Biochemist: The target is subunit A of a bacterial CoA transferase. Its sequence is: MVGRYIAGATRLPFYPLRSYLGSEMPVANEQIKFVESPYGNEKIAVVPPLNPDIAILHAQRADRQGNTQLWGLLGVQKEVAFAARKVIIVAEEIVDEAVIRADPNRTLIPGLIVDVVVHVPYGAHPSYVQGYYDRDNAFYLQWDQFSRDPVQVQAWLDEWVYGVADHTEYIRKLGDQTLERIKPGSAPAASVDYGDYR

The starting design is an 85-residue minibinder: GYRRAEISAKNEKEFRESLKKVMDELGIKPPEVALKTYRAFKLVLKLMEEEASESGSSSLSSADSAVKLIVIYLKDGEIIITVEN

Computed backbone of the complex, before any changes:
């Protein structure tokens, strides 16, 4: 919930929401409470702050100071990063500060609040990263075939999740042929999905 | 559509049990959730080990996210992992 992260990021004791007359959502959610407005004759719905211990953001690029550029479908990444006690950036590319300064409008997270930057190329696989690689459609076709069988799902978990020591080994296990297949513009004649999920 | 998953675990055995439960509850068993949450869990375990030891070189396991955001809470020896989208 965005309001809770905003309160966490700005160190507010709670965040006010616009109340809806006749709504049953506040009754069903014990996190929502009401206070009297000091500026009018209305009750205001409020939510408590959230302060994560760690936020991990996946981004296209960052410099070594942690200045982070990410783009595409944005959510609450900025609010969560400012609310968290520790911020880790997982970046597809580590770039010189000059690259960041050349396109300052893409900088979402200032390096000041970033604790760790990790270079993780192809880090969203089997999903996409806009500007870096496509969704691995061949993987998802296979997944759709076997994922109805709990035994096959467990075998996949054992091999690809638990049986792989780190991301470097994961990428090595995928192999160069897979990586070539997901490069932008490498998908042939099929309706090309540059990573737009629905 | 899927927007949030939560995994709570104190150790690797509990993680595997919790992940299986979450994947069954999601119904579509998203593989990216399994990959991202396990990598985040291992990273957090390593960071907790490094904070207990002020010296020594360590290799960080990278955390991956198809959803661009993982939110972690540490409570009473539990690692609580939320995937947001």
């Amino acid at each position: 919930m965005v309001g809770r992260y905003i309160a966490g990021a700005t160190r507010l004791p709670f965040y006010p929401l616009r109340s809806y007359l006749g709504s049953e959502m506040p009754v069903a959610n014990e996190q929502i409470k009401f206070v009297e407005s000091p500026y009018g004759n209305e009750k205001i719905a409020v939510v408590p702050p959230l302060n994560p211990d760690i936020a991990i953001l996946h981004a296209q690029r960052a410099d070594r100071q942690g200045n982070t550029q990410l783009w595409g479908l944005l959510g609450v990444q900025k609010e969560v990063a400012f609310a968290a006690r520790k911020v880790i950036i997982v970046a597809e590319e580590i770039v010189d500060e000059a690259v960041i300064r050349a396109d300052p409008n893409r900088t979402l997270i200032p390096g000041l609040i970033v604790d760790v930057v990790v270079h993780v190329p192809y880090g969203a696989h089997p999903s996409y990263v806009q500007g870096y690689y496509d969704r691995d459609n061949a993987f998802y076709l296979q997944w759709d075939q076997f994922s109805r069988d709990p035994v096959q799902v467990q075998a996949w978990l054992d091999e690809w999740v638990y049986g792989v020591a780190d991301h470097t080994e994961y990428i090595r296990k995928l192999g160069d042929q897979t990586l070539e297949r997901i490069k932008p513009g490498s998908a042939p004649a099929a309706s090309v999905d540059y990573g737009d999920y629905r | 559509g899927y927007r949030r998953a939560e995994i709570s675990a104190k150790n690797e055995k509990e993680f595997r049990e919790s992940l299986k439960k979450v994947m069954d509850e999601l119904g579509i068993k998203p593989p990216e959730v399994a990959l991202k949450t396990y990598r985040a869990f291992k990273l957090v375990l390593k960071l907790m080990e490094e904070e207990a030891s002020e010296s020594g070189s360590s290799s960080l396991s990278s955390a991956d996210s198809a959803v661009k955001l993982i939110v972690i809470y540490l409570k009473d020896g539990e690692i609580i992992i939320t995937v947001e989208n």

Where does it sit?

Structural biologist: Its second strand pairs with target residues D53 to I56, and its helices meet a helical patch including target Y140, W143, W156 and Y162. All structures and outcomes here are computed, not measured.

Biochemist: The start is our working design. Binder L19 grazes target L157 and Y162, K20 grazes Q154, and E32 hydrogen-bonds to Y140. Do L to F at position 19, K to A at position 20 and E to K at position 32 strengthen binding?

Structural biologist: No, predicted binding weakens greatly. This variant has no reliable pose, so contacts cannot explain why.

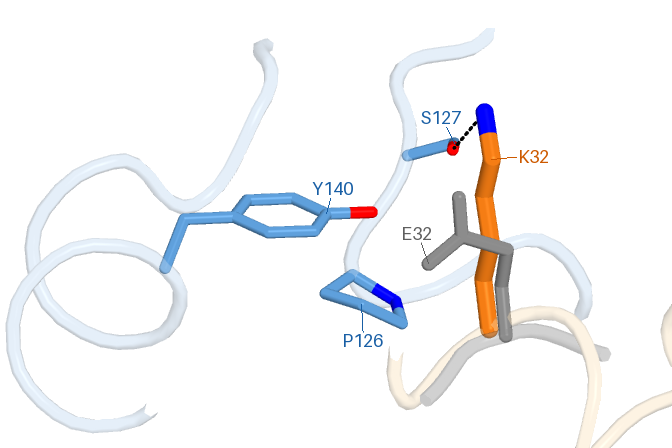
E to K at position 32, old side chain gray and new orange, with target P126, S127 and Y140 in blue. Only one of the repeated predictions is pictured each time, with dashes for its possible hydrogen bonds; the description keeps to bonds found in a majority of the models.

Biochemist: Binder K68 shares a backbone hydrogen bond with target H58. Does K to G at position 68 push affinity up or down?

Structural biologist: Up, by prediction, making this the working design. The bond stays, and binder L43 gains target I88, while I70 loses its packing against I56. Glycine's flexibility may ease the loop into the strand.

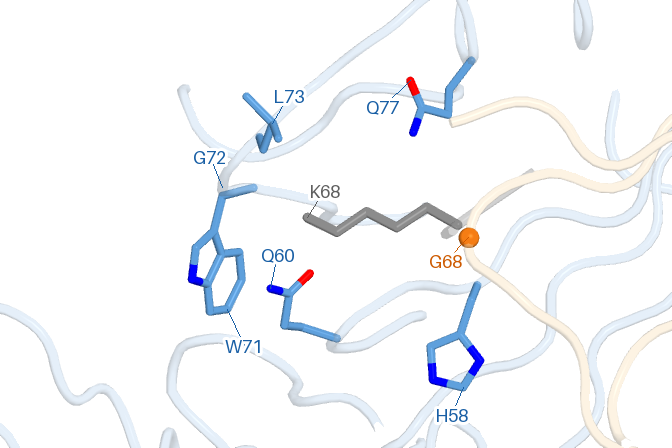
K to G at position 68, with target H58, Q60 and Q77.

Biochemist: Binder K42 has no lasting contact, L43 meets target I88, and I70 pairs backbones with I56. Your verdict on K to T at position 42, L to Y at position 43 and I to K at position 70: help, hindrance or neither?

Structural biologist: A large predicted hindrance. Binder Y43 reaches target V90 and V118, and K70 keeps the pairing, but the first helix loses contacts with target Y162 and L157. Added bulk or charge may suit this nonpolar surface poorly.

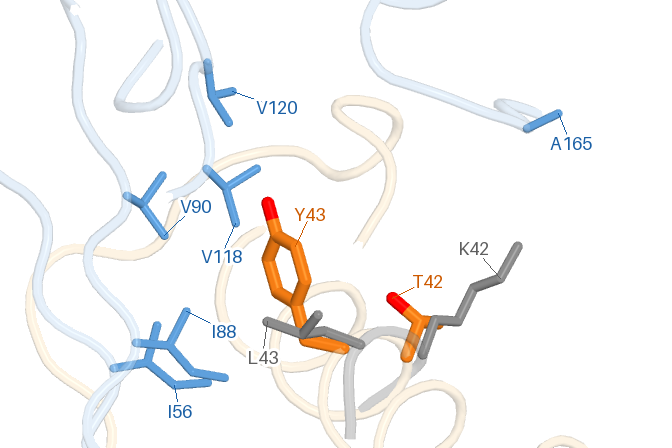
L to Y at position 43 and K to T at position 42, with target I88, V90 and V118.

Biochemist: Binder E32 touches target P126 and Y140, I72 rests on I54 and I56, and Y73 on P52. With E to D at position 32, I to V at position 72 and Y to F at position 73, would binding remain the same?

Structural biologist: Yes, about the same in the model, so none is kept. Binder D32 hydrogen-bonds to target S127 and Y140, V72 loses I56, and F73 adds L50. Gains and losses may cancel.

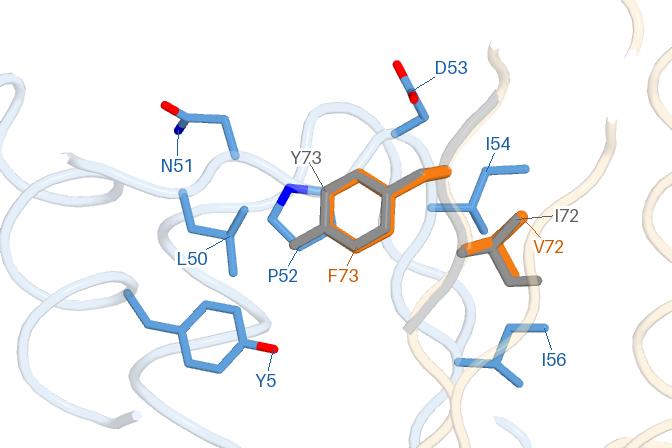
I to V at position 72 and Y to F at position 73, with target L50, P52, I54 and I56.

Biochemist: Binder I28 lacks a stable partner, D64 skims target V90 and V120, and I72 meets I54 and I56. Do I to V at position 28, D to L at position 64 and I to L at position 72 bring stronger binding?

Structural biologist: No, modelled binding weakens. Binder V28 brushes target W143, L64 meets I56 and V90, and L72 keeps its partners, while E32 loses packing against Y140. Leucine may suit the strand less than isoleucine, but no substitution is isolated.

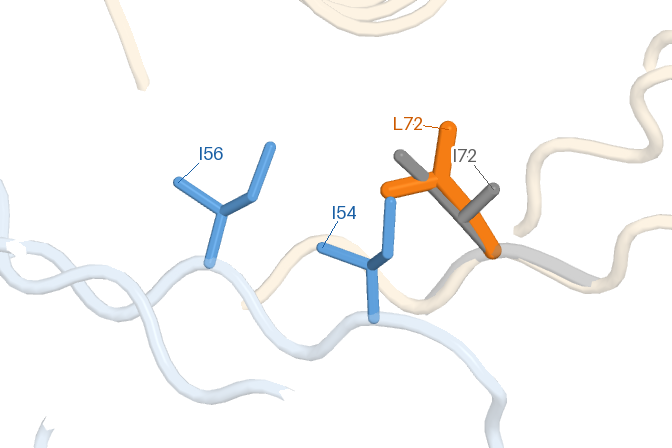
I to L at position 72, with target I54 and I56.

Biochemist: Binder I28 remains unengaged, L35 nestles among target W156, V161 and Y170, and S62 skims D166 through T168. Which way do I to L at position 28, L to V at position 35 and S to T at position 62 move affinity?

Structural biologist: Down, as computed. Binder L28 meets target S147, T62 grazes D166, and V35 scarcely reaches leucine's partners. Valine is probably too short for that hydrophobic pocket, though the other substitutions could contribute.

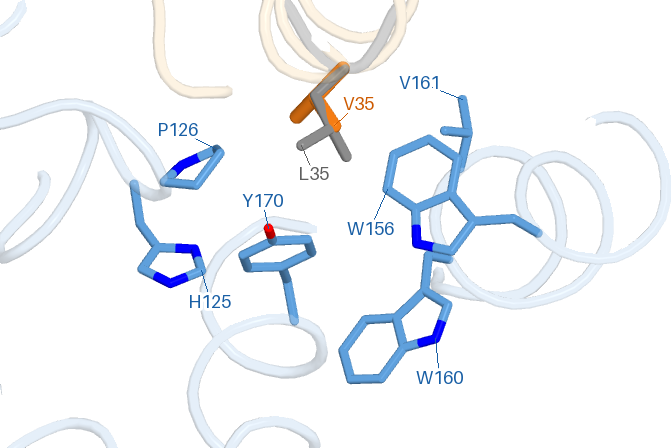
L to V at position 35, with target W156, V161 and Y170.

Biochemist: Binder E32 touches target P126 and bonds to Y140, while K36 holds nothing consistently. Are E to D at position 32 and K to N at position 36 a help, a hindrance or neither?

Structural biologist: A predicted help, and both carry forward. Binder D32 keeps those contacts, N36 stays free, and R39 gains a hydrogen bond to target H125's backbone. Shorter side chains may let the helix settle, but neither earns the credit alone.

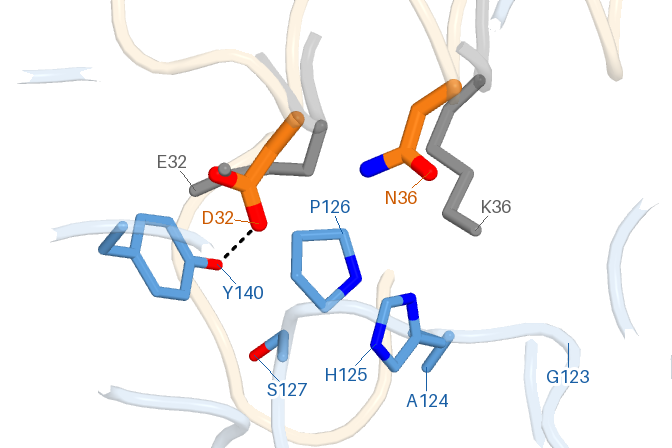
E to D at position 32 and K to N at position 36, with target H125, P126 and Y140.

Biochemist: Binder R16 leans on target Y162, E54 is free, and G68 bonds to H58. Would R to L at position 16, E to R at position 54 and G to S at position 68 leave binding unchanged?

Structural biologist: No, it is expected to fall sharply. Those positions keep their contacts, but binder F15 and Y38 lose target Y162, and L35 loses V161. Losing glycine's flexibility might unseat the helices, although the other substitutions could too.

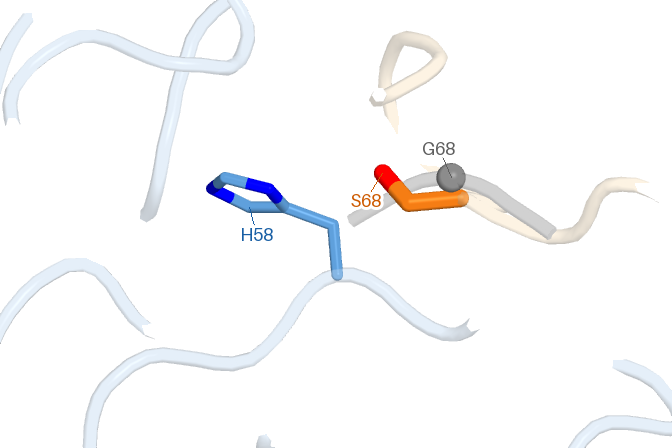
G to S at position 68, with target H58.

Biochemist: Binder L60, in a loop, has no regular partner. Does L to S at position 60 strengthen binding?

Structural biologist: No, predicted binding roughly matches the working design, which stays. Serine only brushes target L50, suggesting a peripheral position.

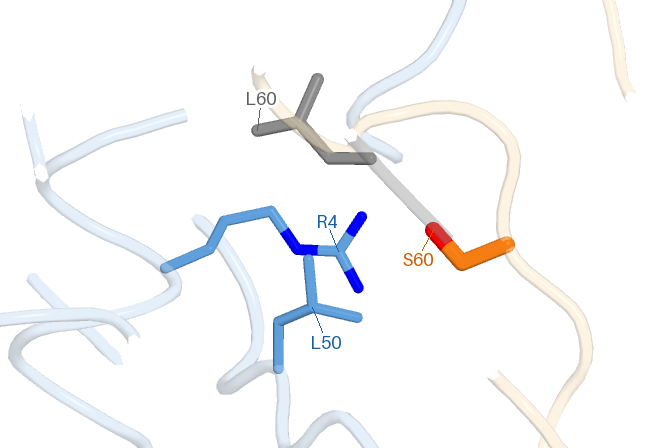
L to S at position 60, with target R4 and L50, the old binder overlaid on the new pose.

Biochemist: In the same loop, binder A66 grazes target A124. Does A to L at position 66 raise or lower affinity?

Structural biologist: It lowers predicted affinity. Yet leucine meets target I56 and V90, its backbone bonds to H58 and G123, and binder S65 gains contacts too. The contacts don't explain the loss.

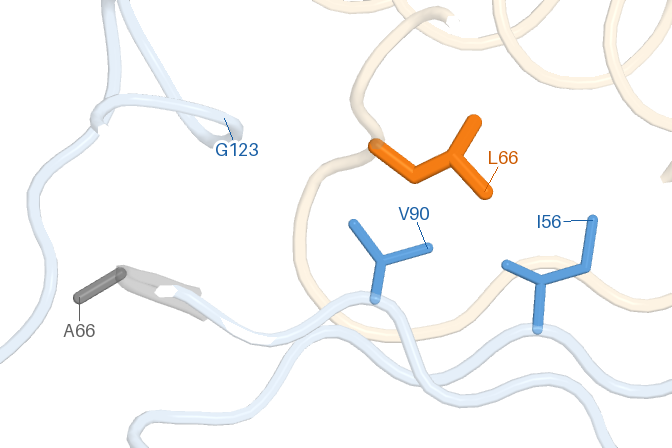
A to L at position 66, with target I56, V90 and G123, the old binder overlaid on the new pose.

Biochemist: Binder K29's backbone bonds to target W143, A34 skims W156, L157 and V161, and V67 skims H58 and Y128. Do K to L at position 29, A to I at position 34 and V to G at position 67 help, hinder or neither?

Structural biologist: They help in the prediction and join the working design. Binder I34 lies against target W143, W156 and L157, and I28 gains V153, while L29 and G67 make only glancing contacts. Isoleucine plausibly fills the hydrophobic patch and glycine may relax the loop, but their shares are unknown.

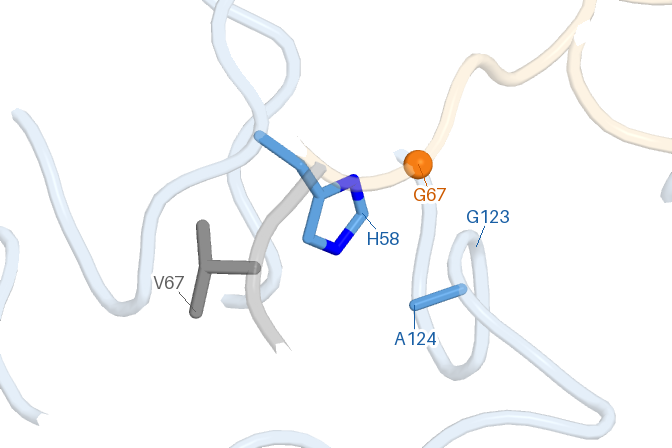
V to G at position 67, with target H58, G123 and A124, the old binder overlaid on the new pose.

Biochemist: Binder D32 engages target P126 and Y140, A63 grazes V120 and H167, and L74 holds D53 by packing and a backbone bond. With D to I at position 32, A to S at position 63 and L to D at position 74, would binding hold steady?

Structural biologist: No, computed binding decreases. The pose shifts: binder I32 meets target S127, S63 and D74 are disengaged, and G68 loses its bond to H58. Repulsion between binder D74 and target D53 is one possible cause.

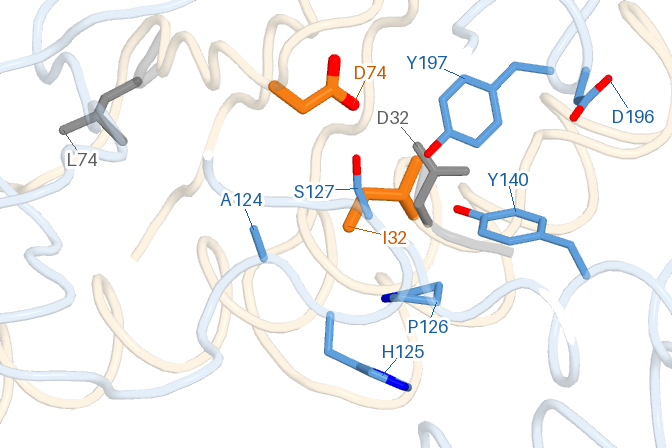
D to I at position 32 and L to D at position 74, with target P126, S127 and Y140.

Biochemist: Binder V33, in the second helix, has no persistent contact. Does V to E at position 33 bring stronger binding?

Structural biologist: No, modelled binding is comparable, so valine stays. Glutamate finds no partner either, probably facing solvent.

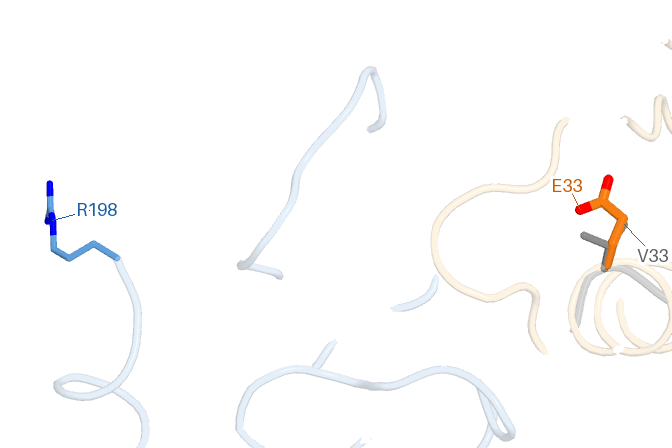
V to E at position 33, with target R198.

Biochemist: Binder Y38 rests against target V161 and Y162. Does Y to F at position 38 send affinity up or down?

Structural biologist: Neither, the prediction suggests, so tyrosine stays. Phenylalanine keeps both partners, implying the hydroxyl is dispensable.

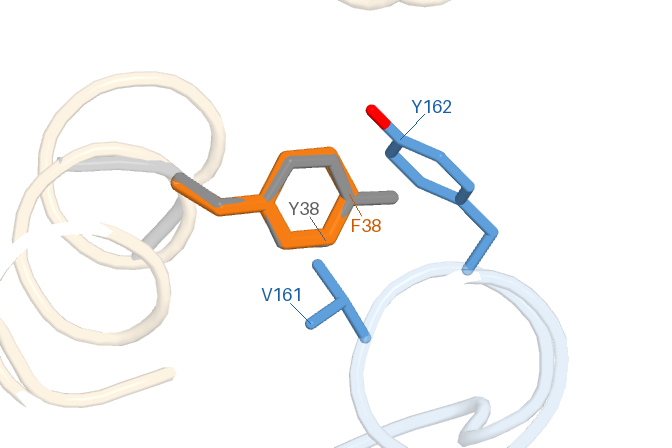
Y to F at position 38, with target V161 and Y162.

Biochemist: Binder I28 now meets target W143 and V153, and Y38 still meets V161 and Y162. Your verdict on I to V at position 28 with Y to W at position 38?

Structural biologist: Neither help nor hindrance to predicted binding, so they aren't kept. Both retain their partners, and binder W38 bonds to target V161's backbone, but L35 loses V161 and Y73 loses L50, perhaps offsetting that.

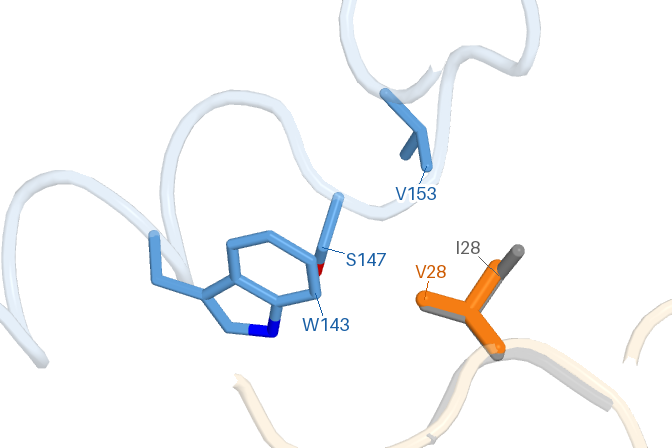
I to V at position 28, with target W143, S147 and V153.

Biochemist: Binder D32 touches target P126 and hydrogen-bonds to Y140. If D to A at position 32 were the only difference, would binding remain the same?

Structural biologist: Yes, roughly, by prediction, and aspartate stays. Alanine keeps target P126 but loses Y140, while binder P31 gains target F139. That hydrogen bond seems inessential.

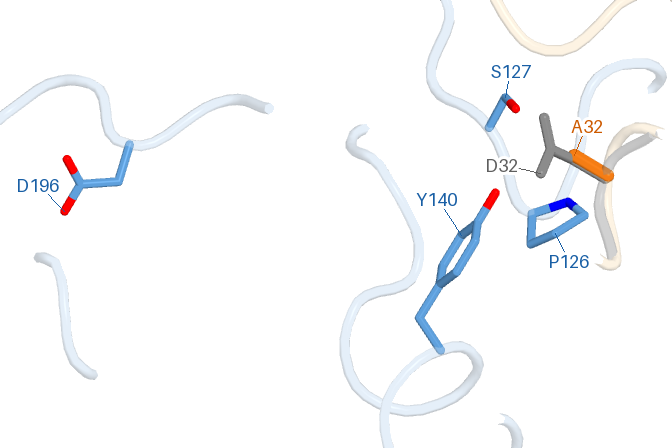
D to A at position 32, with target P126, S127 and Y140.

Biochemist: Which design is best overall?

Structural biologist: The one carrying L29, D32, I34, N36, G67 and G68, with a confident interface and far better predicted binding than the start: GYRRAEISAKNEKEFRESLKKVMDELGILPPDVILNTYRAFKLVLKLMEEEASESGSSSLSSADSAGGLIVIYLKDGEIIITVEN

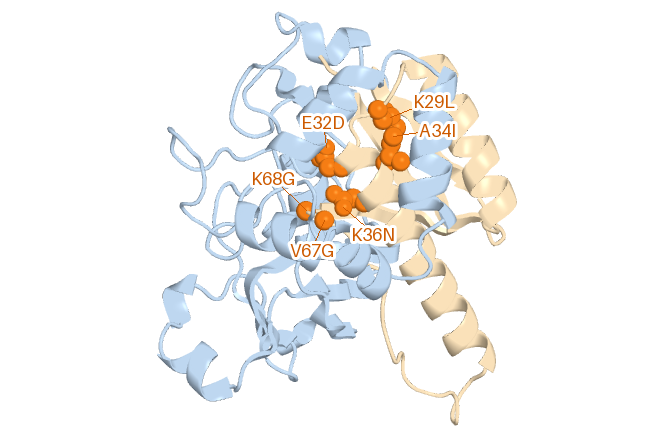
The final complex, target pale blue and binder pale orange, with side chains differing from the start as orange spheres.

Biochemist: What does this target want from a binder?

Structural biologist: The predictions favor backbone pairing along target D53 to H58, with hydrophobic binder residues at 69 through 74 and small ones at 66 through 68, especially glycine at 68. Against the target's aromatic patch, they favor binder P31, substantial aliphatic side chains at 34 and 35, and a ring at 38, where tyrosine, phenylalanine and tryptophan all serve. Binder R39 bonds to the target backbone, and position 32 accepts aspartate or alanine.

They disfavor leucine at binder position 66. Less certainly, since these come with other substitutions, they disfavor charges at 70 or 74, lysine at 32, tyrosine at 43 and a shorter side chain at 35.